# Shaping a nanobody against a Pedobacter helix-turn-helix protein

The target is an HTH cro/C1-type domain-containing protein from Pedobacter, or possibly one domain of it.

Target sequence: MSKNKILTELSPEEIANAYVLPTSLTNDEQKSANQELASARSKRRNEMSDGKRLYNSLMLLKARLEDYVNSSIYKADFTFGYFLQEYLQLQNKKQKEFAKEINVNASVLNQYIHEHRVPNENIFIRFEIHSGEHIKAVDLLRLVDKEKEYQISHDLDLRKREAQNVSKKLEFAF

Starting nanobody: DVQLQESGGGLVQAGGSLRLSCAASGSISSFLVMGWWRQAPGKEREFVARIGPGRPPKLADSVKGRFTISIDSAENTLALQMNRLKPEDTAVYYCFARSLGSYWGQGTQVTVSS

Here is the predicted structure of the unmutated complex.
Amino acid sequence: MSKNKILTELSPEEIANAYVLPTSLTNDEQKSANQELASARSKRRNEMSDGKRLYNSLMLLKARLEDYVNSSIYKADFTFGYFLQEYLQLQNKKQKEFAKEINVNASVLNQYIHEHRVPNENIFIRFEIHSGEHIKAVDLLRLVDKEKEYQISHDLDLRKREAQNVSKKLEFAF
Amino acid sequence: DVQLQESGGGLVQAGGSLRLSCAASGSISSFLVMGWWRQAPGKEREFVARIGPGRPPKLADSVKGRFTISIDSAENTLALQMNRLKPEDTAVYYCFARSLGSYWGQGTQVTVSS
């Protein structure tokens, strides 16, 4: 059996899992088979290393989101757009690619990123599913709700406008 | 009920400069974010720049180094300084602001001739 016949008929993974080569192989055939095995093992290690790096980066982003939404602190920088951009960056993914993958108009996604629009629950659910259930839709809701809570508490112009619609204030004589 | 009004648009030669302004009917400091979007004929509206309290300026890659966004709290205005203008910057420029609701201005035309 010739060297090329063996290597051509087997995938790199099958070559990597082979235990014994026929003793009738020439020295050149053994060297070629050993080189293919080493190459397949090196490629496999690199792919696993990249997957591990992606997973670790996703878990760090998940923890940052969870820690923030469970805190009582408001951070103006920690917007939906911020977390979405971080999520795309850890994957080296373009906005257009992600928009297509979650079936959202690219212009609308760009408005989420640049904070003109706040997404609804459908987008939170699509984000969760896309992340492999790691980034939770309810945490994305809590993220947006922290911003709303801050605005209700701090938007004096809104408070003035709504006060015009309240004709009676509850009062207590204690 | 928030009203935004743009001004400062016009015709300018390539390489020139314009300064857009956006006046708000409410206090500009009450918004979470303000910024600029633009729309060229036959194209979708695209992001240009935004700024807000605790949000440093962010600019689209296509305008970085040429455009500067700022807030003048004393005059209650948002500004976009546009330098080294190119024909591809020709568009209607819209001021936007967001708090609980989202608001657009009516737009101002910027035309850059070669």

Every structure and binding effect here is a prediction drawn from computer-built complexes, and nothing is measured. Numbering is sequential along each chain, without an antibody numbering scheme.

The starting nanobody sits across a target loop spanning E115 to V118. Its R50, R55 and R98 pair with the target's acidic E115 and E147, while framework residues W37, F47, F96 and W104 rest against target H114 and H116. CDR1 reaches target Q151 and D157. Each round changes the parent, meaning the best design so far, and all substitutions are in the nanobody.

## CDR2, CDR3 and the acidic patch

Problem: In round 1, what follows from S27H in CDR1, R55K in CDR2 and R98H in CDR3?

Solution: The predicted effect is negative, and no reliable pose emerges. In the parent, R55 forms salt bridges with target E115 and E147, and R98 with E147. Lysine offers fewer hydrogen-bonding groups than arginine, and histidine is shorter and mostly neutral, so these pairings may suffer.

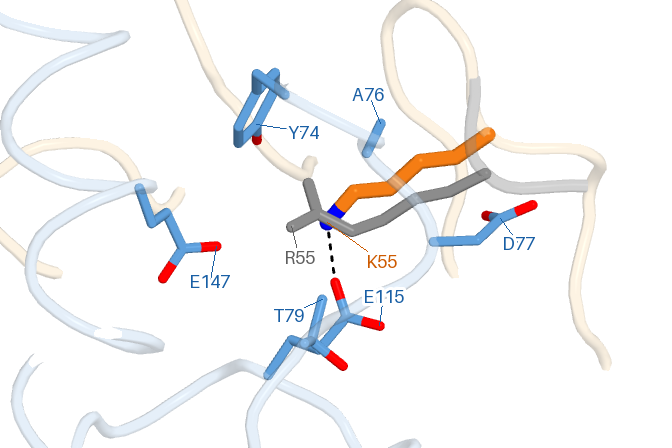
R55K near target A76, E115 and E147, with the old side chain gray, the new one orange and target residues blue. These views use one predicted model apiece and draw its polar contacts as dashes; the text goes by what most predictions agree on, which may be fewer bonds.

Problem: Round 2 rewrites CDR3 with R98D, S99T, L100D and Y103P. How does it fare?

Solution: It comes out far behind in the prediction, with no dependable placement. D98 replaces the positive partner of target E147, and D100 replaces a leucine lying against target K148, Q151 and L158. Repulsion from the acidic patch is a plausible cause.

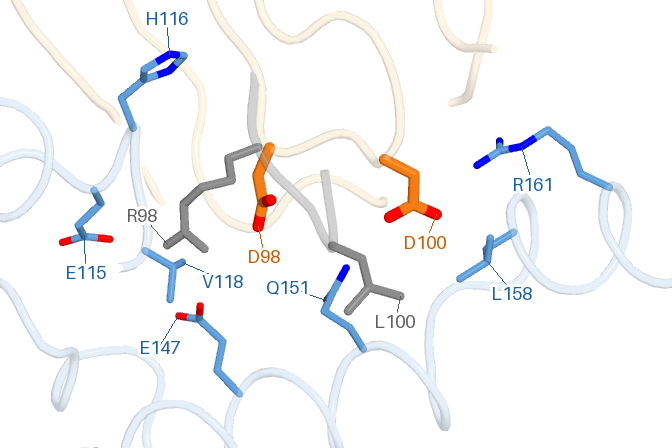
R98D and L100D, overlaid on the parent's pose, near target E115, E147 and L158.

Problem: What do V33Y in CDR1, F96S and R98T do in round 3?

Solution: The modelled interaction gets weaker. The pose shifts, though Y33 still touches target E115 and S96 still touches target H116. T98 hydrogen-bonds to the backbone of both, but gives up the salt bridge to target E147. R50 and R55 also lose their bridges to E115, suggesting that the new bonds cannot replace charge pairing.

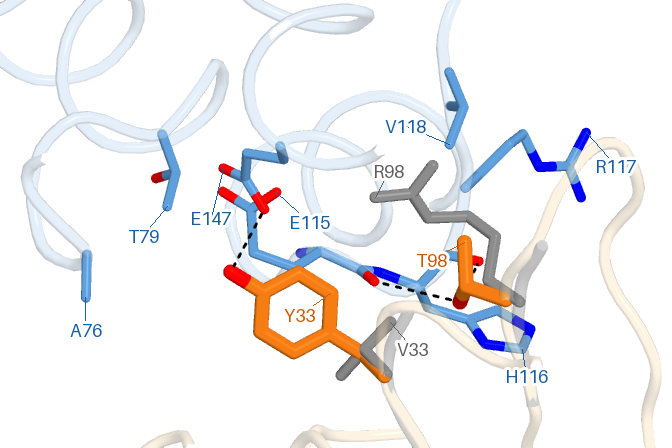
R98T and V33Y near target E115, H116 and E147, with the parent overlaid on the new pose.

Problem: Round 4 combines L32F and V33I in CDR1 with S99R and G101D in CDR3. What happens?

Solution: The set is predicted to diminish binding sharply, and the pose becomes uncertain. The parent's L32 lies against target E147 and Q151 and its V33 against target E115, while S99 and G101 make little contact. All the replacements are larger, so crowding is possible.

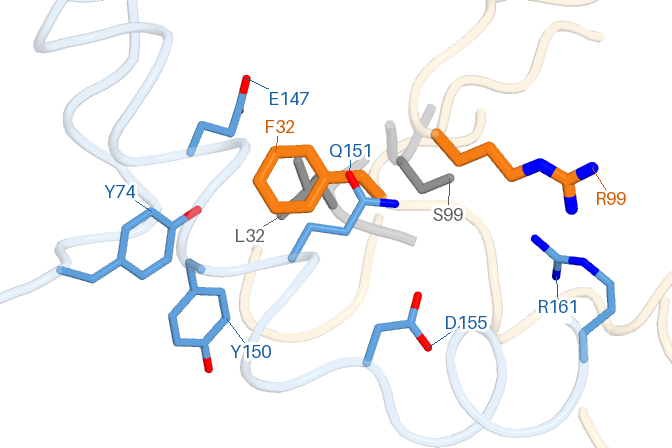
L32F and S99R near target E147, Q151 and D155.

Problem: How does round 5 turn out, with R50Y in CDR2 and R98Y, L100F and S102T in CDR3?

Solution: It is predicted to be very harmful, and the model finds no convincing complex. Neutral tyrosines cannot reproduce the salt bridges from R50 to target E115 and from R98 to target E147, which probably matters.

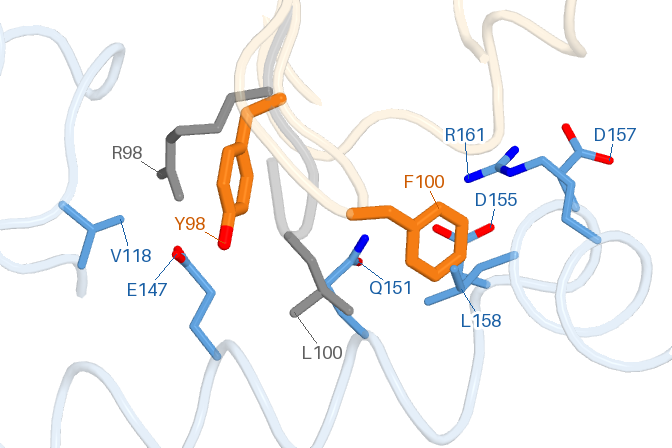
R98Y and L100F, overlaid on the parent's pose, near target V118, E147 and L158.

Problem: Round 6 spans the CDRs with V33E, R55H, K58Y and R98K. What is the effect?

Solution: The modelled interaction gets much weaker, with no trustworthy pose. E33 puts an acid where valine touched the acidic target E115, which may cause repulsion. The arginines facing target E147 are also replaced, as is K58, which hydrogen-bonded to target Q85 and H114.

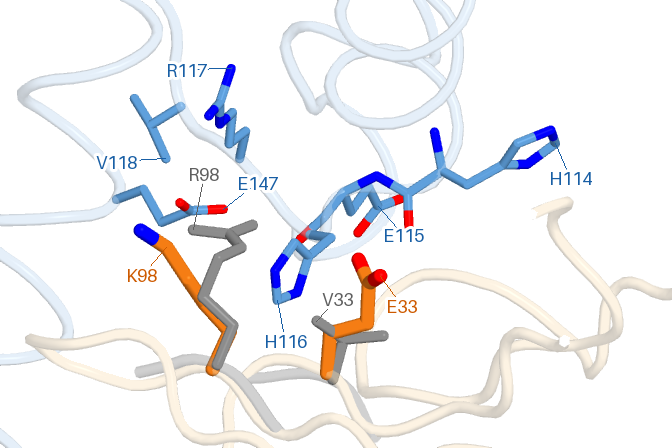
R98K and V33E, overlaid on the parent's pose, near target E115, H116 and E147.

Problem: What about G26W in CDR1 with R50I in CDR2, in round 7?

Solution: The pair falls far behind in the prediction and cannot be placed reliably. Isoleucine cannot keep R50's salt bridge to target E115, and tryptophan adds bulk where glycine only grazed target D157. Either could be responsible.

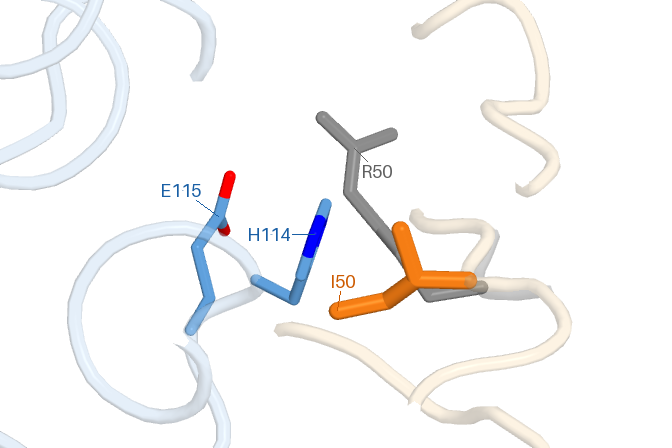
R50I, overlaid on the parent's pose, near target H114 and E115.

## CDR1 and the surface around target E147 and Q151

Problem: Round 8 brings S27A and L32E in CDR1, R55P in CDR2 and S99F in CDR3. Where does it land?

Solution: The predicted effect is strongly negative, and the binding position is unresolved. Proline cannot supply R55's salt bridges or its hydrogen bond to the backbone of target A76. E32 also brings a negative charge to a site beside target E147, a likely mismatch.

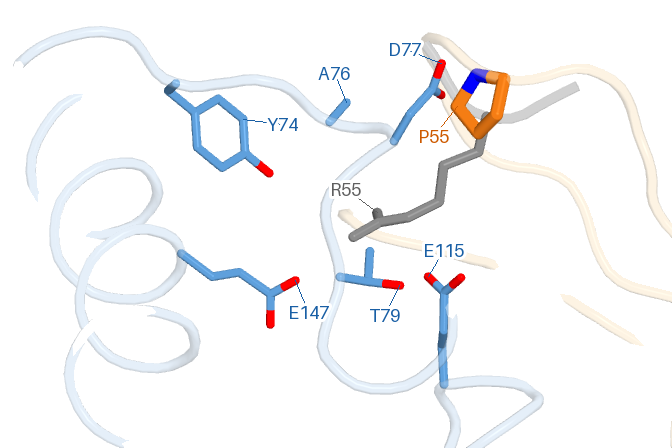
R55P, overlaid on the parent's pose, near target A76, E115 and E147.

Problem: What comes of L32S in CDR1 and P56S in CDR2 in round 9?

Solution: They are predicted to boost binding greatly, and this design becomes the parent. S32 hydrogen-bonds to target E147, where leucine only made packing contact. S56 just brushes target D77, but neighbouring R55 trades its salt bridge with E147 for one with D77. A small polar group may suit E147 better, and removing proline may let CDR2 adjust.

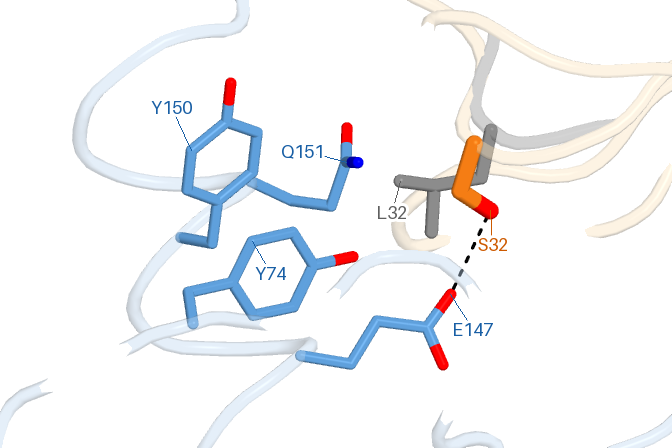
L32S near target Y74, E147 and Q151.

Problem: Round 10 pairs P53L in CDR2 with R98K in CDR3. How do they do?

Solution: They come out far behind in the prediction, without a credible pose. P53 scarcely meets target A76, whereas R98 bonds to the backbone of target E115, lies along H116 and V118, and pairs with E147. Lysine may be unable to do all this despite its charge, though losing the proline could also reshape CDR2.

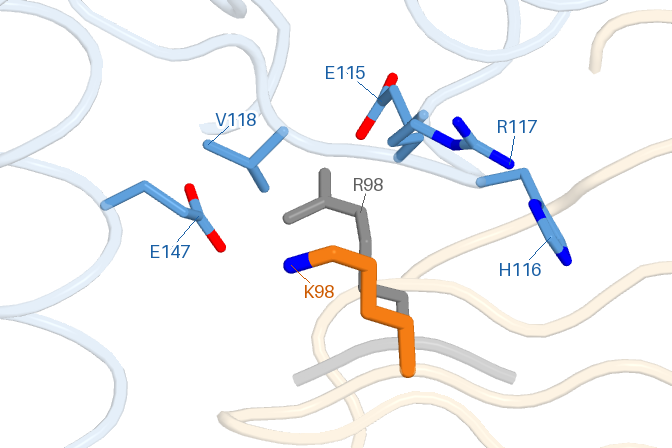
R98K near target E115, H116, V118 and E147.

Problem: In round 11, what is the result of G26V and S32N in CDR1, together with F96T and L100I?

Solution: The set is predicted to be helpful and is carried forward. N32 rests on target E147 and hydrogen-bonds to target Q151, perhaps because its amide reaches farther than serine's hydroxyl. T96 stays against target H116, and R55 switches from target D77 back to E147. Neither V26 nor I100 holds a lasting contact, so the contacts leave their roles unexplained.

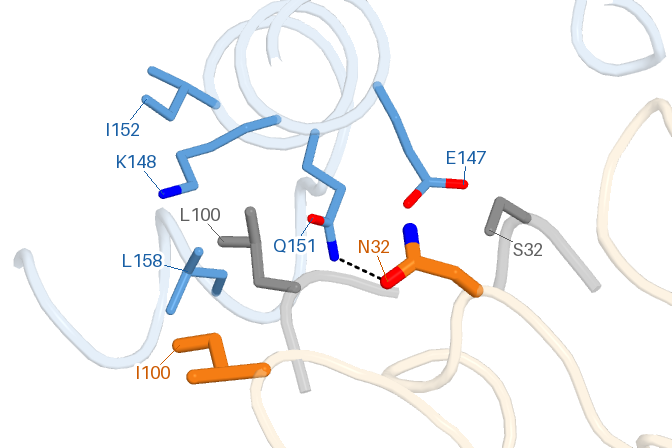
S32N and L100I near target E147, Q151 and L158.

Problem: Round 12 makes N32R in CDR1 and S102V in CDR3. What follows?

Solution: The modelled interaction gets much weaker. R32 gains salt bridges to target E115 and E147 and a hydrogen bond to target Y74, but drops the bond to Q151. V102 loses serine's bond to the backbone of target H116. Elsewhere, R55 swaps target E147 for D77, and K58 loses its bond to target H114. Extra positive charge may simply compete for acids that already have partners.

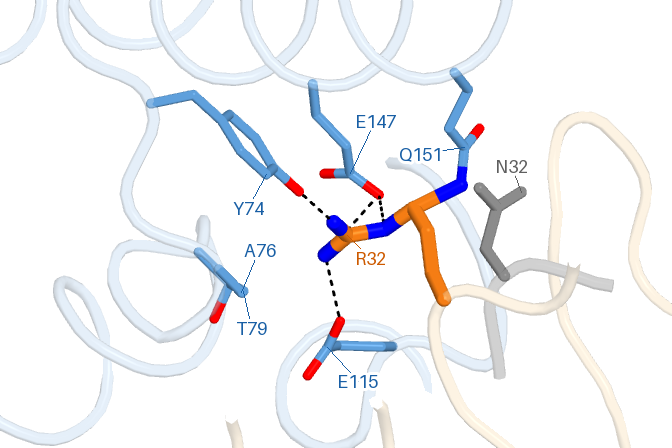
N32R near target Y74, E115 and E147.

Problem: What if round 13 restores earlier residues with N32S and T96F?

Solution: This is predicted to diminish binding. S32 bonds to target E147 instead of Q151, and F96 sits on target H116 as threonine did. Hydrogen bonds from S29 to target D157 and from K58 to target H114 disappear. N32 and T96 thus appear preferable as a pair, though their separate shares are unknown.

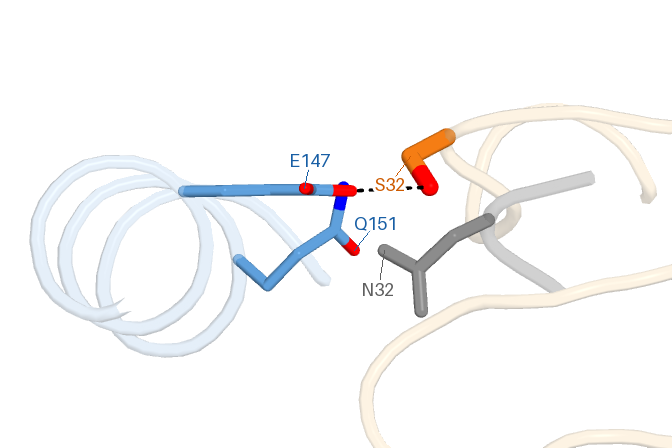
N32S near target E147 and Q151.

## Around target E115 and D77

Problem: Round 14 introduces V33T in CDR1, S56R in CDR2 and S99G in CDR3. How does it compare?

Solution: The predicted effect is positive, making this the new parent. T33 hydrogen-bonds to target E115 and presses against it, where valine hardly touched. Adding a hydroxyl without extra bulk plausibly suits this acid. CDR1 also gains contacts from V26 and S27 to target D157 and from S30 to target D155. R56 loses serine's bonds to target D77, and G99 only skims target Q151.

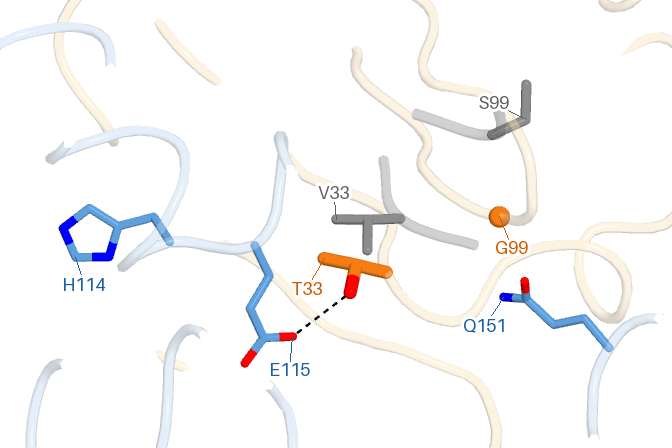
V33T and S99G near target H114, E115 and Q151.

Problem: What do R55N in CDR2 and I100V in CDR3 bring in round 15?

Solution: They are predicted to be harmful, so the parent stays. R55 lay on target A76 and formed salt bridges with D77 and E115, whereas the shorter, neutral N55 keeps no stable contact. V100 loses the backbone hydrogen bond that I100 made to target Q151, and K58 lets go of target Q85 and H114. Lost reach and charge probably contribute.

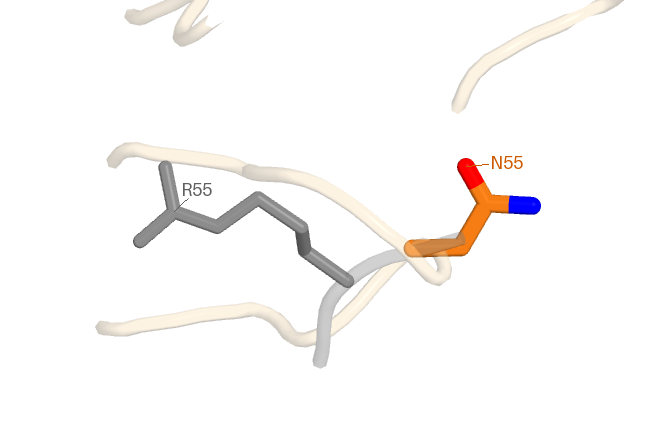
R55N, with the parent overlaid on the new pose and no target residues drawn.

## What this target wants

The best design overall comes from round 14. It carries G26V, L32N, V33T, P56R, F96T, S99G and L100I, has a confidently modelled interface, and comes out far ahead of the start in the prediction.

Final nanobody: DVQLQESGGGLVQAGGSLRLSCAASVSISSFNTMGWWRQAPGKEREFVARIGPGRRPKLADSVKGRFTISIDSAENTLALQMNRLKPEDTAVYYCTARGIGSYWGQGTQVTVSS

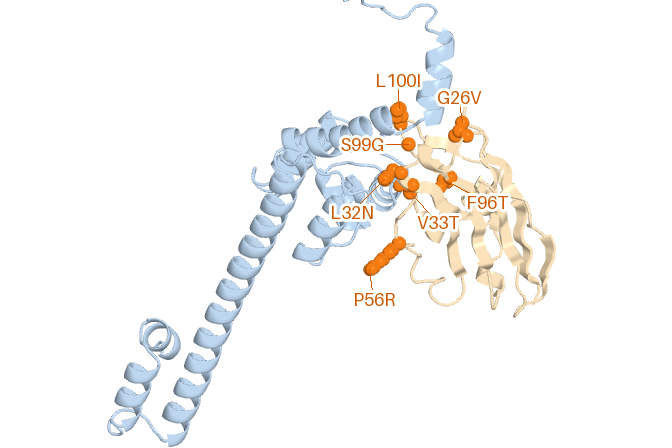
The final complex, with the target pale blue, the nanobody pale orange and side chains that differ from the start as orange spheres.

No substitution is tested alone, so these lessons are inferences. The predictions favor arginines at nanobody positions 50, 55 and 98, facing target D77, E115 and E147. Every variant that replaces one falls behind, even with lysine. They also favor compact, neutral, polar side chains at 32 and 33: N32 meets target Y74 and E147 in the final design, and T33 bonds to target E115.

Around that centre, the favored design keeps W37, F47, T96 and W104 against target H114 and H116, and K58 bonded to target Q85 and H114. I100 lies on target Q151, and CDR1 reaches target D155 and D157. The predictions argue against acids at 32, 33, 98 or 100, aromatic rings at 32 or 33, and an extra arginine at 32.